# Exploring a nanobody interface with a DUF1871 family protein

The target is a DUF1871 family protein from Staphylococcaceae, or possibly one domain of it.

Target sequence: MAEMEKNEVNIALYQLLADWNPMHFEDKTMGDAEVYEMMDAVHQIDDVNELARKFQSIFQYSFEEKLAIEDCQKKANEALSLEGTCGL

The site is mostly helical, taking in target residues from E8 to L16 and from K74 to T85, along with V48 and the loop from M1 to M4. The binder is a nanobody that reaches it through three loops, CDR1, CDR2 and CDR3.

Starting nanobody: EVQLVESGGGLVQPGGSLTLSCAASGSGFIIISMAWYRQAPGKKRELVAEIYRNGYIYYMDSVKGRFTISRDNAKNSVYLQMNSLRAEDTAVYYCAARALTAGFTLEYHWGQGTLVTVSS

Predicted structure:
């Protein structure tokens, strides 16, 4: 199982980003808009530092909360590693 | 299903070295990261080092320059070279993998742990 279909990757990507829940919502679906924005960013940005800054900006815009860039970098690396399993 | 097999723990004097190894076996998965965590008595489990499929490597601050994580993709194995060991490195070390399975599920898998004791 060296490769994944795009739909499978997107299901797992949603899980990854929603489970992160950096705002600590009791109902994680409260952050779904930001999760979908992050998913779009993962598909468009392949540089980890640029993607981490994008994650940070999404939460700054939505909640006026500045996430630590190191946390965003870790999540961006997980997301890019997962996205990289799509196809060959 | 992923199975993680750890080895390399033991008793060592301060300033000494150990190499921990962890092999992932099984089928039907893709590993997106492998990591070493540790837990000392009375403390929370903490992430020591992680290596991601995209090549990025994370180290906690207190081990930078002393510990090196590496991966052998052909063997699905991860290693932790621990140098200049200190008493505060004493802990049970756990191998962990984040793996994607055929059911579209991203799962954590944990080894059983290996004890590292740094003492005179």
């Amino acid at each position: 199982m060296a490769e994944m279909e795009k739909n499978e990757v997107n299901i797992a990507l949603y899980q990854l980003l929603a489970d992160w829940n950096p705002m600590h919502f009791e109902d994680k679906t409260m952050g779904d808009a930001e999760v979908y924005e992050m998913m779009d960013a993962v598909h468009q940005i392949d540089d980890v530092n640029e993607l981490a800054r994008k994650f940070q900006s999404i939460f700054q815009y939505s909640f006026e909360e500045k996430l630590a860039i190191e946390d965003c970098q870790k999540k961006a690396n997980e997301a890019l590693s997962l996205e990289g399993t799509c196809g060959l | 299903e992923v199975q993680l097999v750890e080895s390399g723990g033991g008793l060592v004097q301060p300033g000494g070295s150990l190499t921990l190894s962890c092999a992932a076996s099984g089928s039907g998965f893709i590993i997106i990261s492998m990591a070493w965590y540790r837990q000392a008595p009375g403390k929370k489990r903490e992430l020591v080092a992680e290596i991601y499929r995209n090549g990025y490597i994370y180290y906690m601050d207190s081990v930078k320059g002393r510990f090196t994580i590496s991966r052998d993709n052909a063997k699905n194995s991860v290693y932790l070279q621990m140098n200049s060991l200190r008493a505060e490195d004493t802990a049970v070390y756990y191998c962990a993998a984040r793996a994607l399975t055929a059911g579209f599920t991203l799962e954590y898998h944990w080894g059983q742990g290996t004890l590292v004791t740094v003492s005179s």

Residues are numbered sequentially along each chain, not by an antibody scheme. All structures and shifts in binding here are computed by a model, not measured. Each round starts from the best design so far and is compared with it.

## Round 1: Y58F+R98L

What happens when Y58F and R98L are made together?

Predicted binding is reduced, and the starting design stays. Binder Y58 has no steady target contact, while R98 forms a salt bridge with target E78 close to the like-charged K75. The variant cannot be placed reliably, and neither change can be singled out.

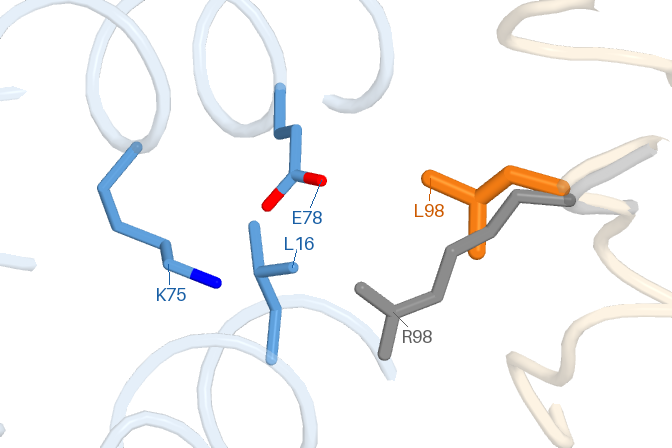
R98L laid onto the earlier pose, with the old side chain gray, the new one orange, and target L16, K75 and E78 blue. These views use one predicted model apiece and draw its polar contacts as dashes; a bond that most other predictions lack is treated as absent in the text.

## Round 2: R53N

How does R53N, in CDR2, affect the design?

It comes out behind in the prediction and is dropped. Binder R53 makes a backbone hydrogen bond to target S81 and rests against S81 and T85. The shorter asparagine may lose that packing, though its pose is too uncertain to tell.

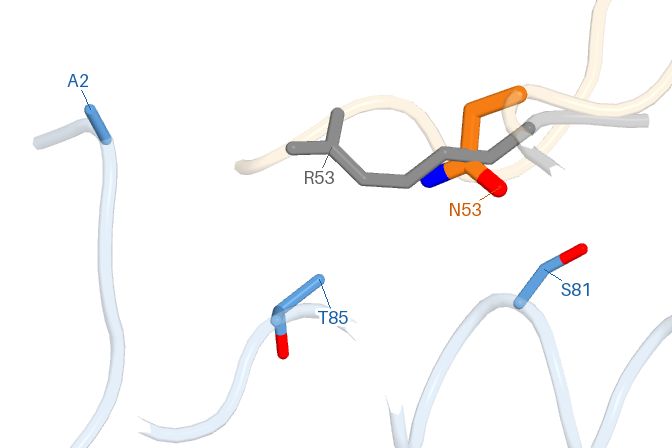
R53N overlaid on the earlier pose, near target A2, S81 and T85.

## Round 3: L100V

What comes of shortening a CDR3 side chain with L100V?

Predicted binding is improved, and V100 is carried forward. The leucine lies against target M4 and L82, whereas valine meets M1 and M4. A compact hydrophobic group may fit better beside these two flexible methionines.

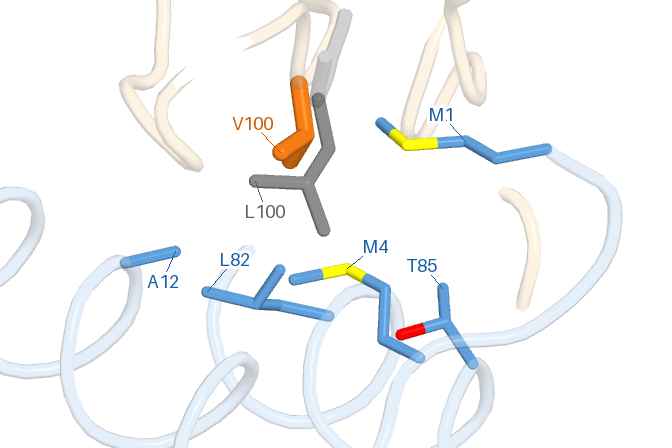
L100V with target M1, M4, A12, L82 and T85.

## Round 4: Y108N

What does Y108N do in CDR3?

Predicted binding is essentially unchanged, so tyrosine stays. Binder Y108 only grazes target K74 and E78, and asparagine makes no lasting contact. There seems to be little to lose here in this design.

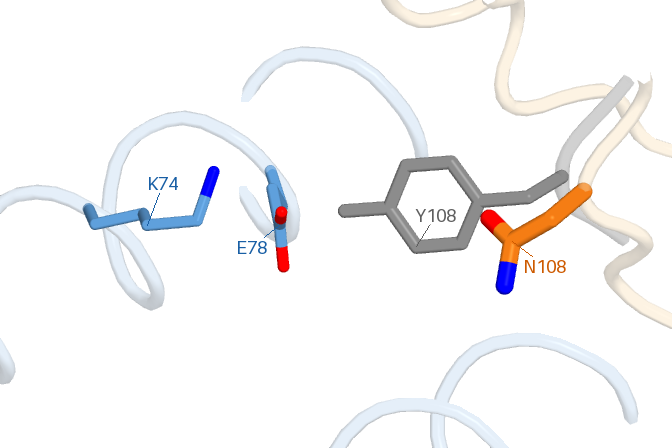
Y108N beside target K74 and E78.

## Round 5: R98L

How does R98L fare by itself?

It brings a large predicted gain and is kept. Leucine gives up the salt bridge to target E78 but packs against that residue, and binder Y108 gains a hydrogen bond to it. Removing a positive charge near target K75 may also relieve repulsion. Round 1 included Y58F and lacked V100, so either difference could account for the contrast.

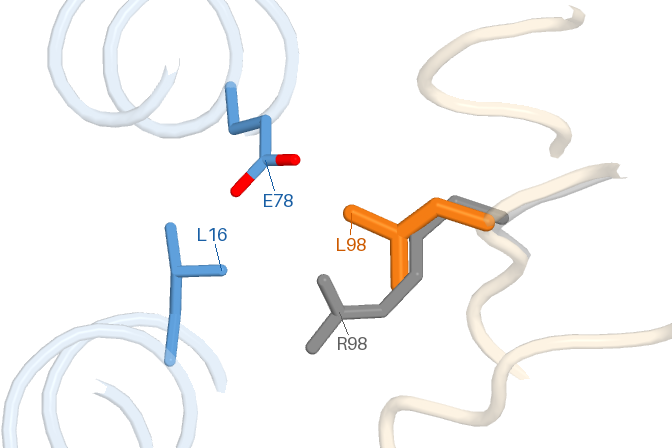
R98L with target L16 and E78.

## Round 6: Y52N+N54Y

What if two CDR2 residues trade places through Y52N+N54Y?

The swap is predicted to weaken binding greatly and is discarded. Binder Y52 covers target N77 and E78, while N54 hydrogen-bonds to N77 and, through a backbone bond, to S81. No dependable pose emerges afterward. The order of ring and small polar group probably matters, although their separate effects are unknown.

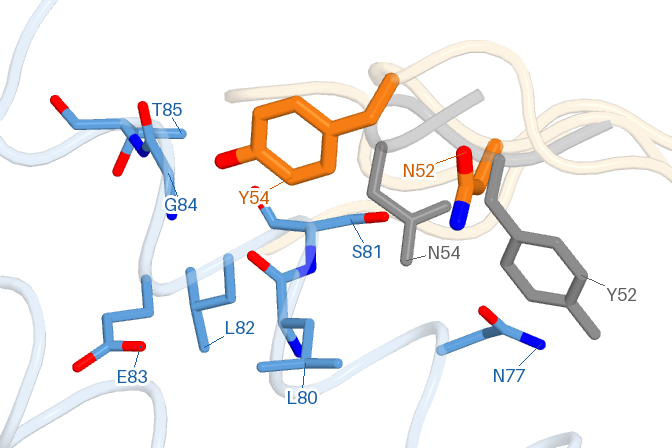
Y52N+N54Y on the earlier pose, with target N77 and L80 through T85.

## Round 7: Y56N+F104L

Where does replacing two aromatic rings with Y56N+F104L lead?

The pair comes out far behind in the prediction and is not kept. Beforehand, binder Y56 leans on target V48 and N77, and binder F104 on target M4 and E8. Both patches could be disturbed, but the variant's placement is unresolved.

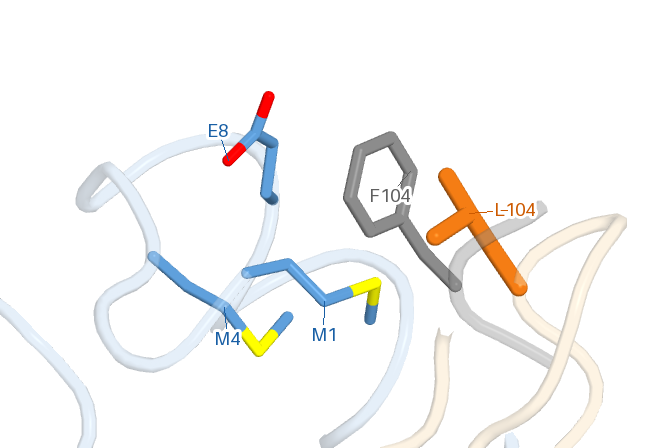
F104L from the paired change, set on the earlier pose near target M1, M4 and E8.

## Round 8: F104L

What does F104L do alone?

It is expected to reduce affinity sharply, so phenylalanine remains. Leucine is also hydrophobic, but its branched shape may not reproduce the flat ring's fit against target M4 and E8. Without a trustworthy pose, that remains an inference.

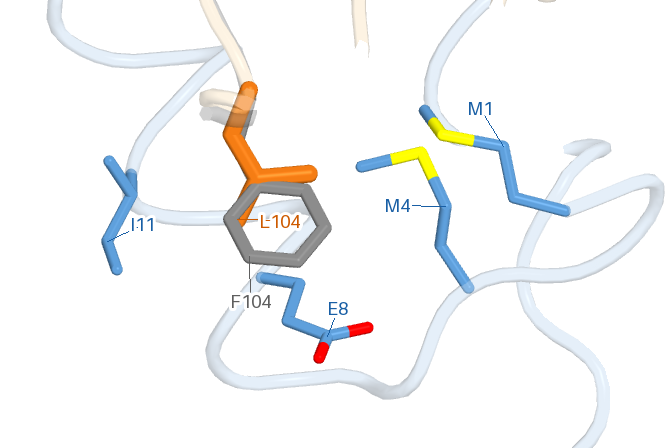
F104L placed on the earlier pose beside target M1, M4, E8 and I11.

## Round 9: R53K+Y108L

How does the design respond to R53K+Y108L?

Predicted binding holds about level, and neither change is adopted. Lysine preserves arginine's backbone hydrogen bond to target S81 and its packing on S81 and T85, consistent with a long side chain suiting this spot. Binder L108 loses the hydrogen bond to target E78, with no evident net cost to the pair.

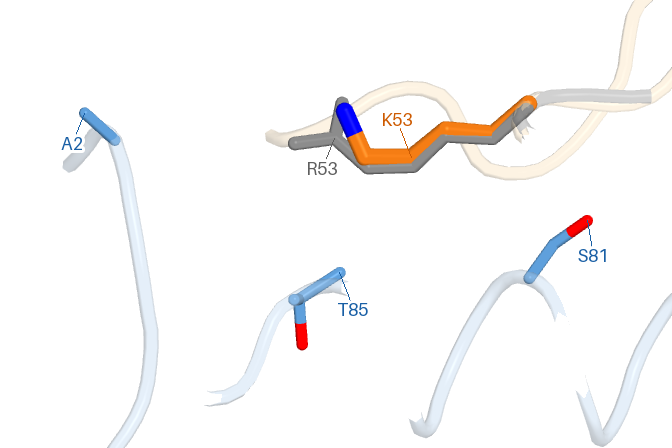
R53K with target A2, S81 and T85.

## Round 10: Y56N

What is the effect of Y56N on its own?

The result is a large predicted loss, and Y56 stays. Removing the ring presumably sacrifices its packing against target V48 and N77, though the model settles on no clear arrangement for the variant.

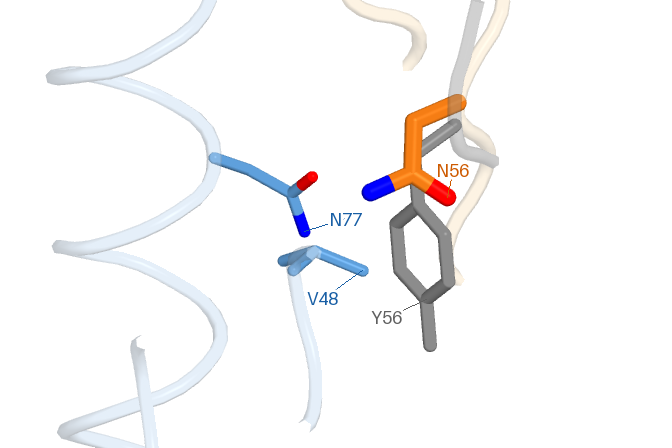
Y56N superimposed on the earlier pose, with target V48 and N77.

## Round 11: Y56N+Y108D

What happens when Y56N is combined with Y108D?

Together they are predicted to strengthen binding, and both enter the best design so far. Binder N56 gives up target V48 but packs against N77 and hydrogen-bonds to it, as two amides readily can. Binder D108 loses tyrosine's hydrogen bond to target E78 and has no steady partner.

Since Y56N alone is a large predicted loss, its effect appears to depend on position 108. The contacts do not explain why, and Y108D has not been tested separately.

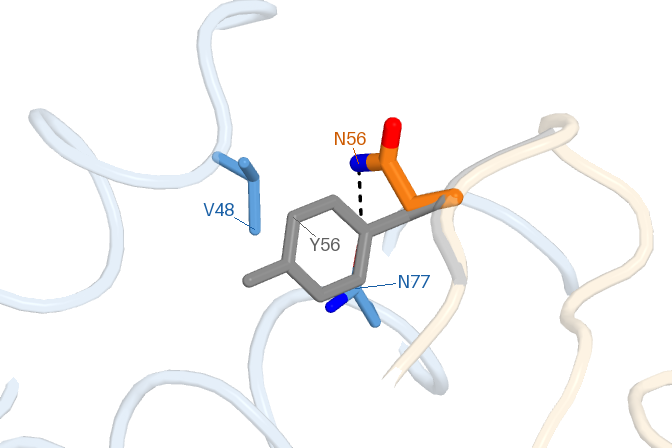
Y56N beside target V48 and N77.

## Round 12: E50Y

What follows from exchanging a CDR2 acid for a ring with E50Y?

Predicted binding is greatly reduced, and glutamate is retained. Binder E50 now forms a salt bridge with target K74, despite lying near the negative E78. Tyrosine merely packs against K74, and binder Y52 loses its own contact with that lysine. The charge pairing seems to outweigh the nearby repulsion.

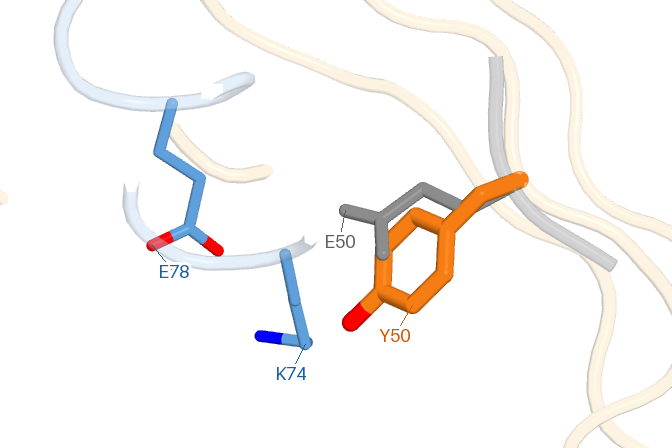
E50Y with target K74 and E78.

## Round 13: I32Y

How does I32Y, in CDR1, turn out?

It falls far behind in the prediction and is set aside. Binder I32 nestles against target E78, S81 and L82. Tyrosine may be too bulky for that space, but there is no reliable pose to confirm crowding.

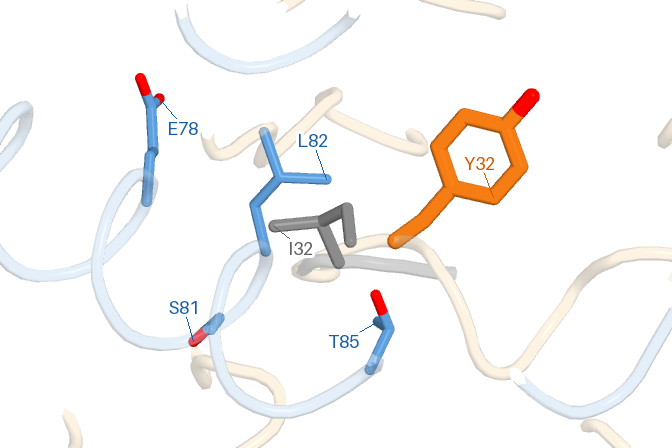
I32Y laid over the earlier pose, with target E78, S81, L82 and T85.

## Round 14: I32N+A102I

What do I32N and A102I do together?

They are expected to reduce affinity greatly, and both are dropped. Polar asparagine may pack poorly where binder I32 meets target E78, S81 and L82. Meanwhile, isoleucine adds bulk where binder A102 just brushes target M1. The new arrangement is uncertain, and either change could be responsible.

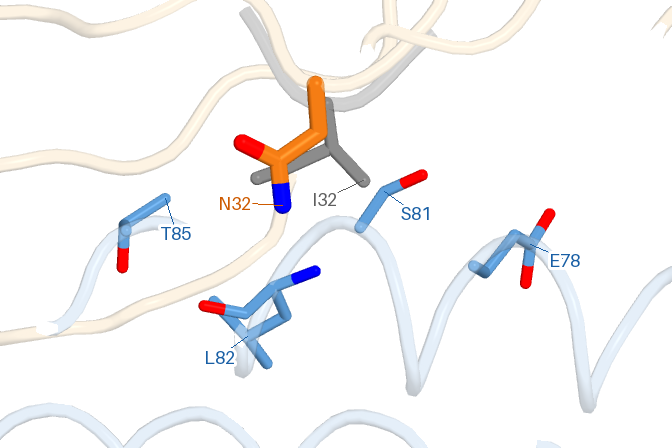
I32N on the earlier pose, among target E78, S81, L82 and T85.

## Round 15: L98Y+A102G

How does the CDR3 pair L98Y+A102G compare?

It yields a predicted loss and is not adopted. Binder Y98 keeps contact with target E78 and adds L16, while G102, like alanine, hardly reaches target M1. Elsewhere, binder F104 gains target M1 and binder Y52 loses target K74. The added packing may come at the expense of the fit around CDR2.

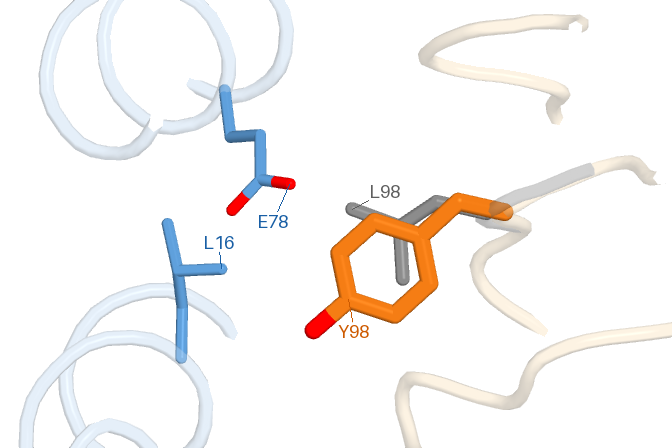
L98Y with target L16 and E78.

## Round 16: F104S

What if F104S puts a small polar group in place of the ring?

Predicted binding is about the same, and F104 stays. Serine loses target M4 but hydrogen-bonds to the backbone of E8 and sits against E8 and I11. These contacts may compensate for the ring in a way that leucine, which has no hydroxyl, cannot.

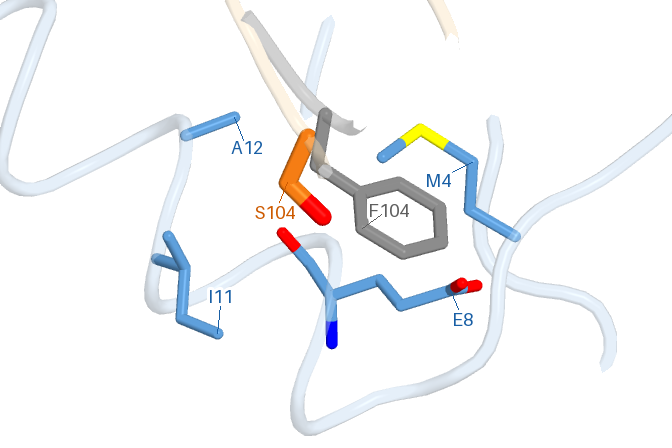
F104S near target M4, E8, I11 and A12.

## Round 17: R53H+N56T

What is the outcome of R53H+N56T?

The pair is predicted to weaken binding substantially and is rejected. Binder H53 only skims target S81 and G84, and binder T56 scarcely meets target N77, replacing hydrogen bonds and packing at both positions. Binder N54 also loses its bonds to target N77 and S81, while target K74 contacts binder L47 instead of Y52. Much of CDR2 appears to loosen.

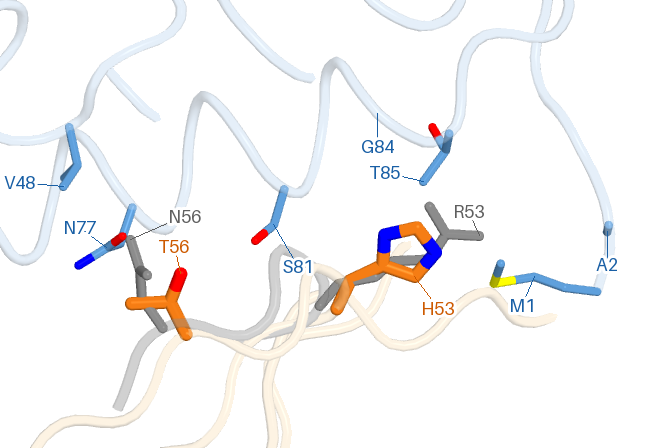
R53H+N56T with target residues including N77, S81, G84 and T85.

## Round 18: E50W

How does the design fare with E50W?

A large predicted loss leaves E50 in place. Like tyrosine, tryptophan lies against target K74 without a salt bridge, and binder Y52 again loses that lysine. Both results suggest a need for the acid, though ring bulk may also contribute.

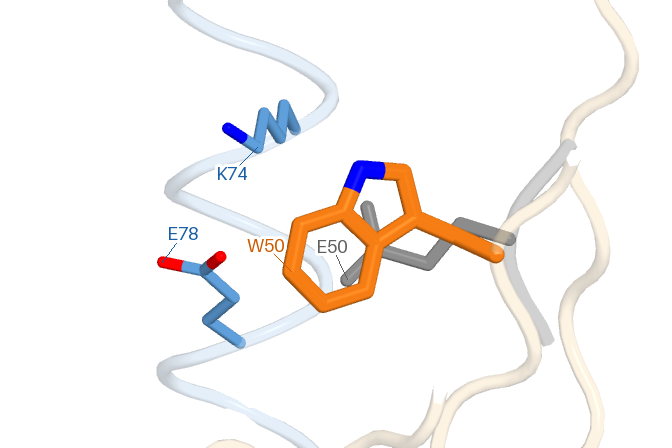
E50W beside target K74 and E78.

## Round 19: Y52S

What does Y52S do to the interface?

Predicted binding is strongly reduced, so Y52 remains. Serine hydrogen-bonds to target N77 but gives up the ring's packing across K74, N77 and E78. Binder N54 gains packing on target S81 yet loses its bond to N77, and binder I30 and R53 lose packing on target E3 and S81, respectively. The ring probably helps seat its neighbors.

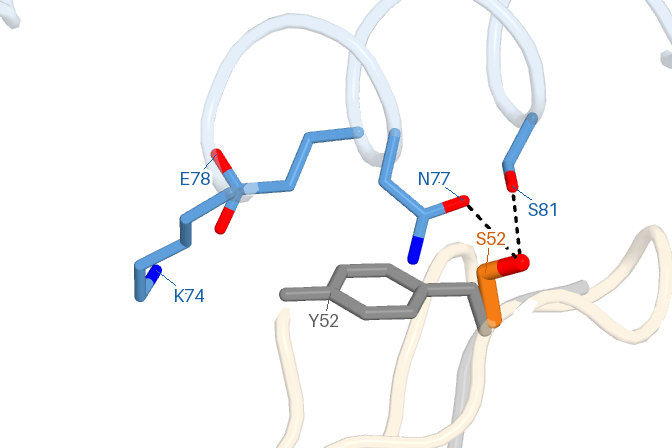
Y52S with target K74, N77, E78 and S81.

## The resulting design

The best design overall carries Y56N+R98L+L100V+Y108D. It comes out far ahead of the start in the prediction, with a confidently modelled interface.

Final nanobody: EVQLVESGGGLVQPGGSLTLSCAASGSGFIIISMAWYRQAPGKKRELVAEIYRNGNIYYMDSVKGRFTISRDNAKNSVYLQMNSLRAEDTAVYYCAALAVTAGFTLEDHWGQGTLVTVSS

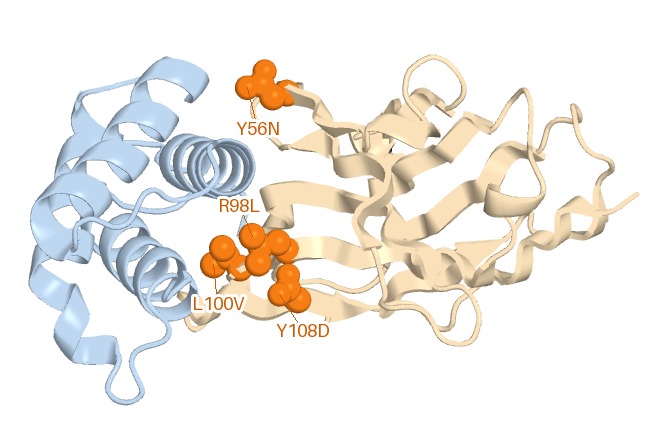
The final complex, with the target pale blue, the binder pale orange, and side chains that differ from the start as orange spheres.

## What does this target want from a binder?

Along target K74 to T85, the predictions favor a closely fitted CDR2: an acid at binder position 50 for target K74, a tyrosine at 52, a long side chain at 53, and an asparagine at 54 bonding to target N77 and S81. Asparagine at binder 56 is favored when accompanied by D108, but not beside Y108.

Elsewhere, the predictions favor moderate hydrophobic side chains. Binder I32 and L98 meet target E78, binder I30 and V100 meet target M1 and M4, and binder L106 rests on target L16 with a backbone bond to Q15, although positions 30 and 106 are never varied. Binder 104 accepts phenylalanine or serine.

The predictions argue against rings at binder 32 or 50, serine at 52, asparagine at 53, leucine at 104, and arginine at 98, where its charge lies close to target K75.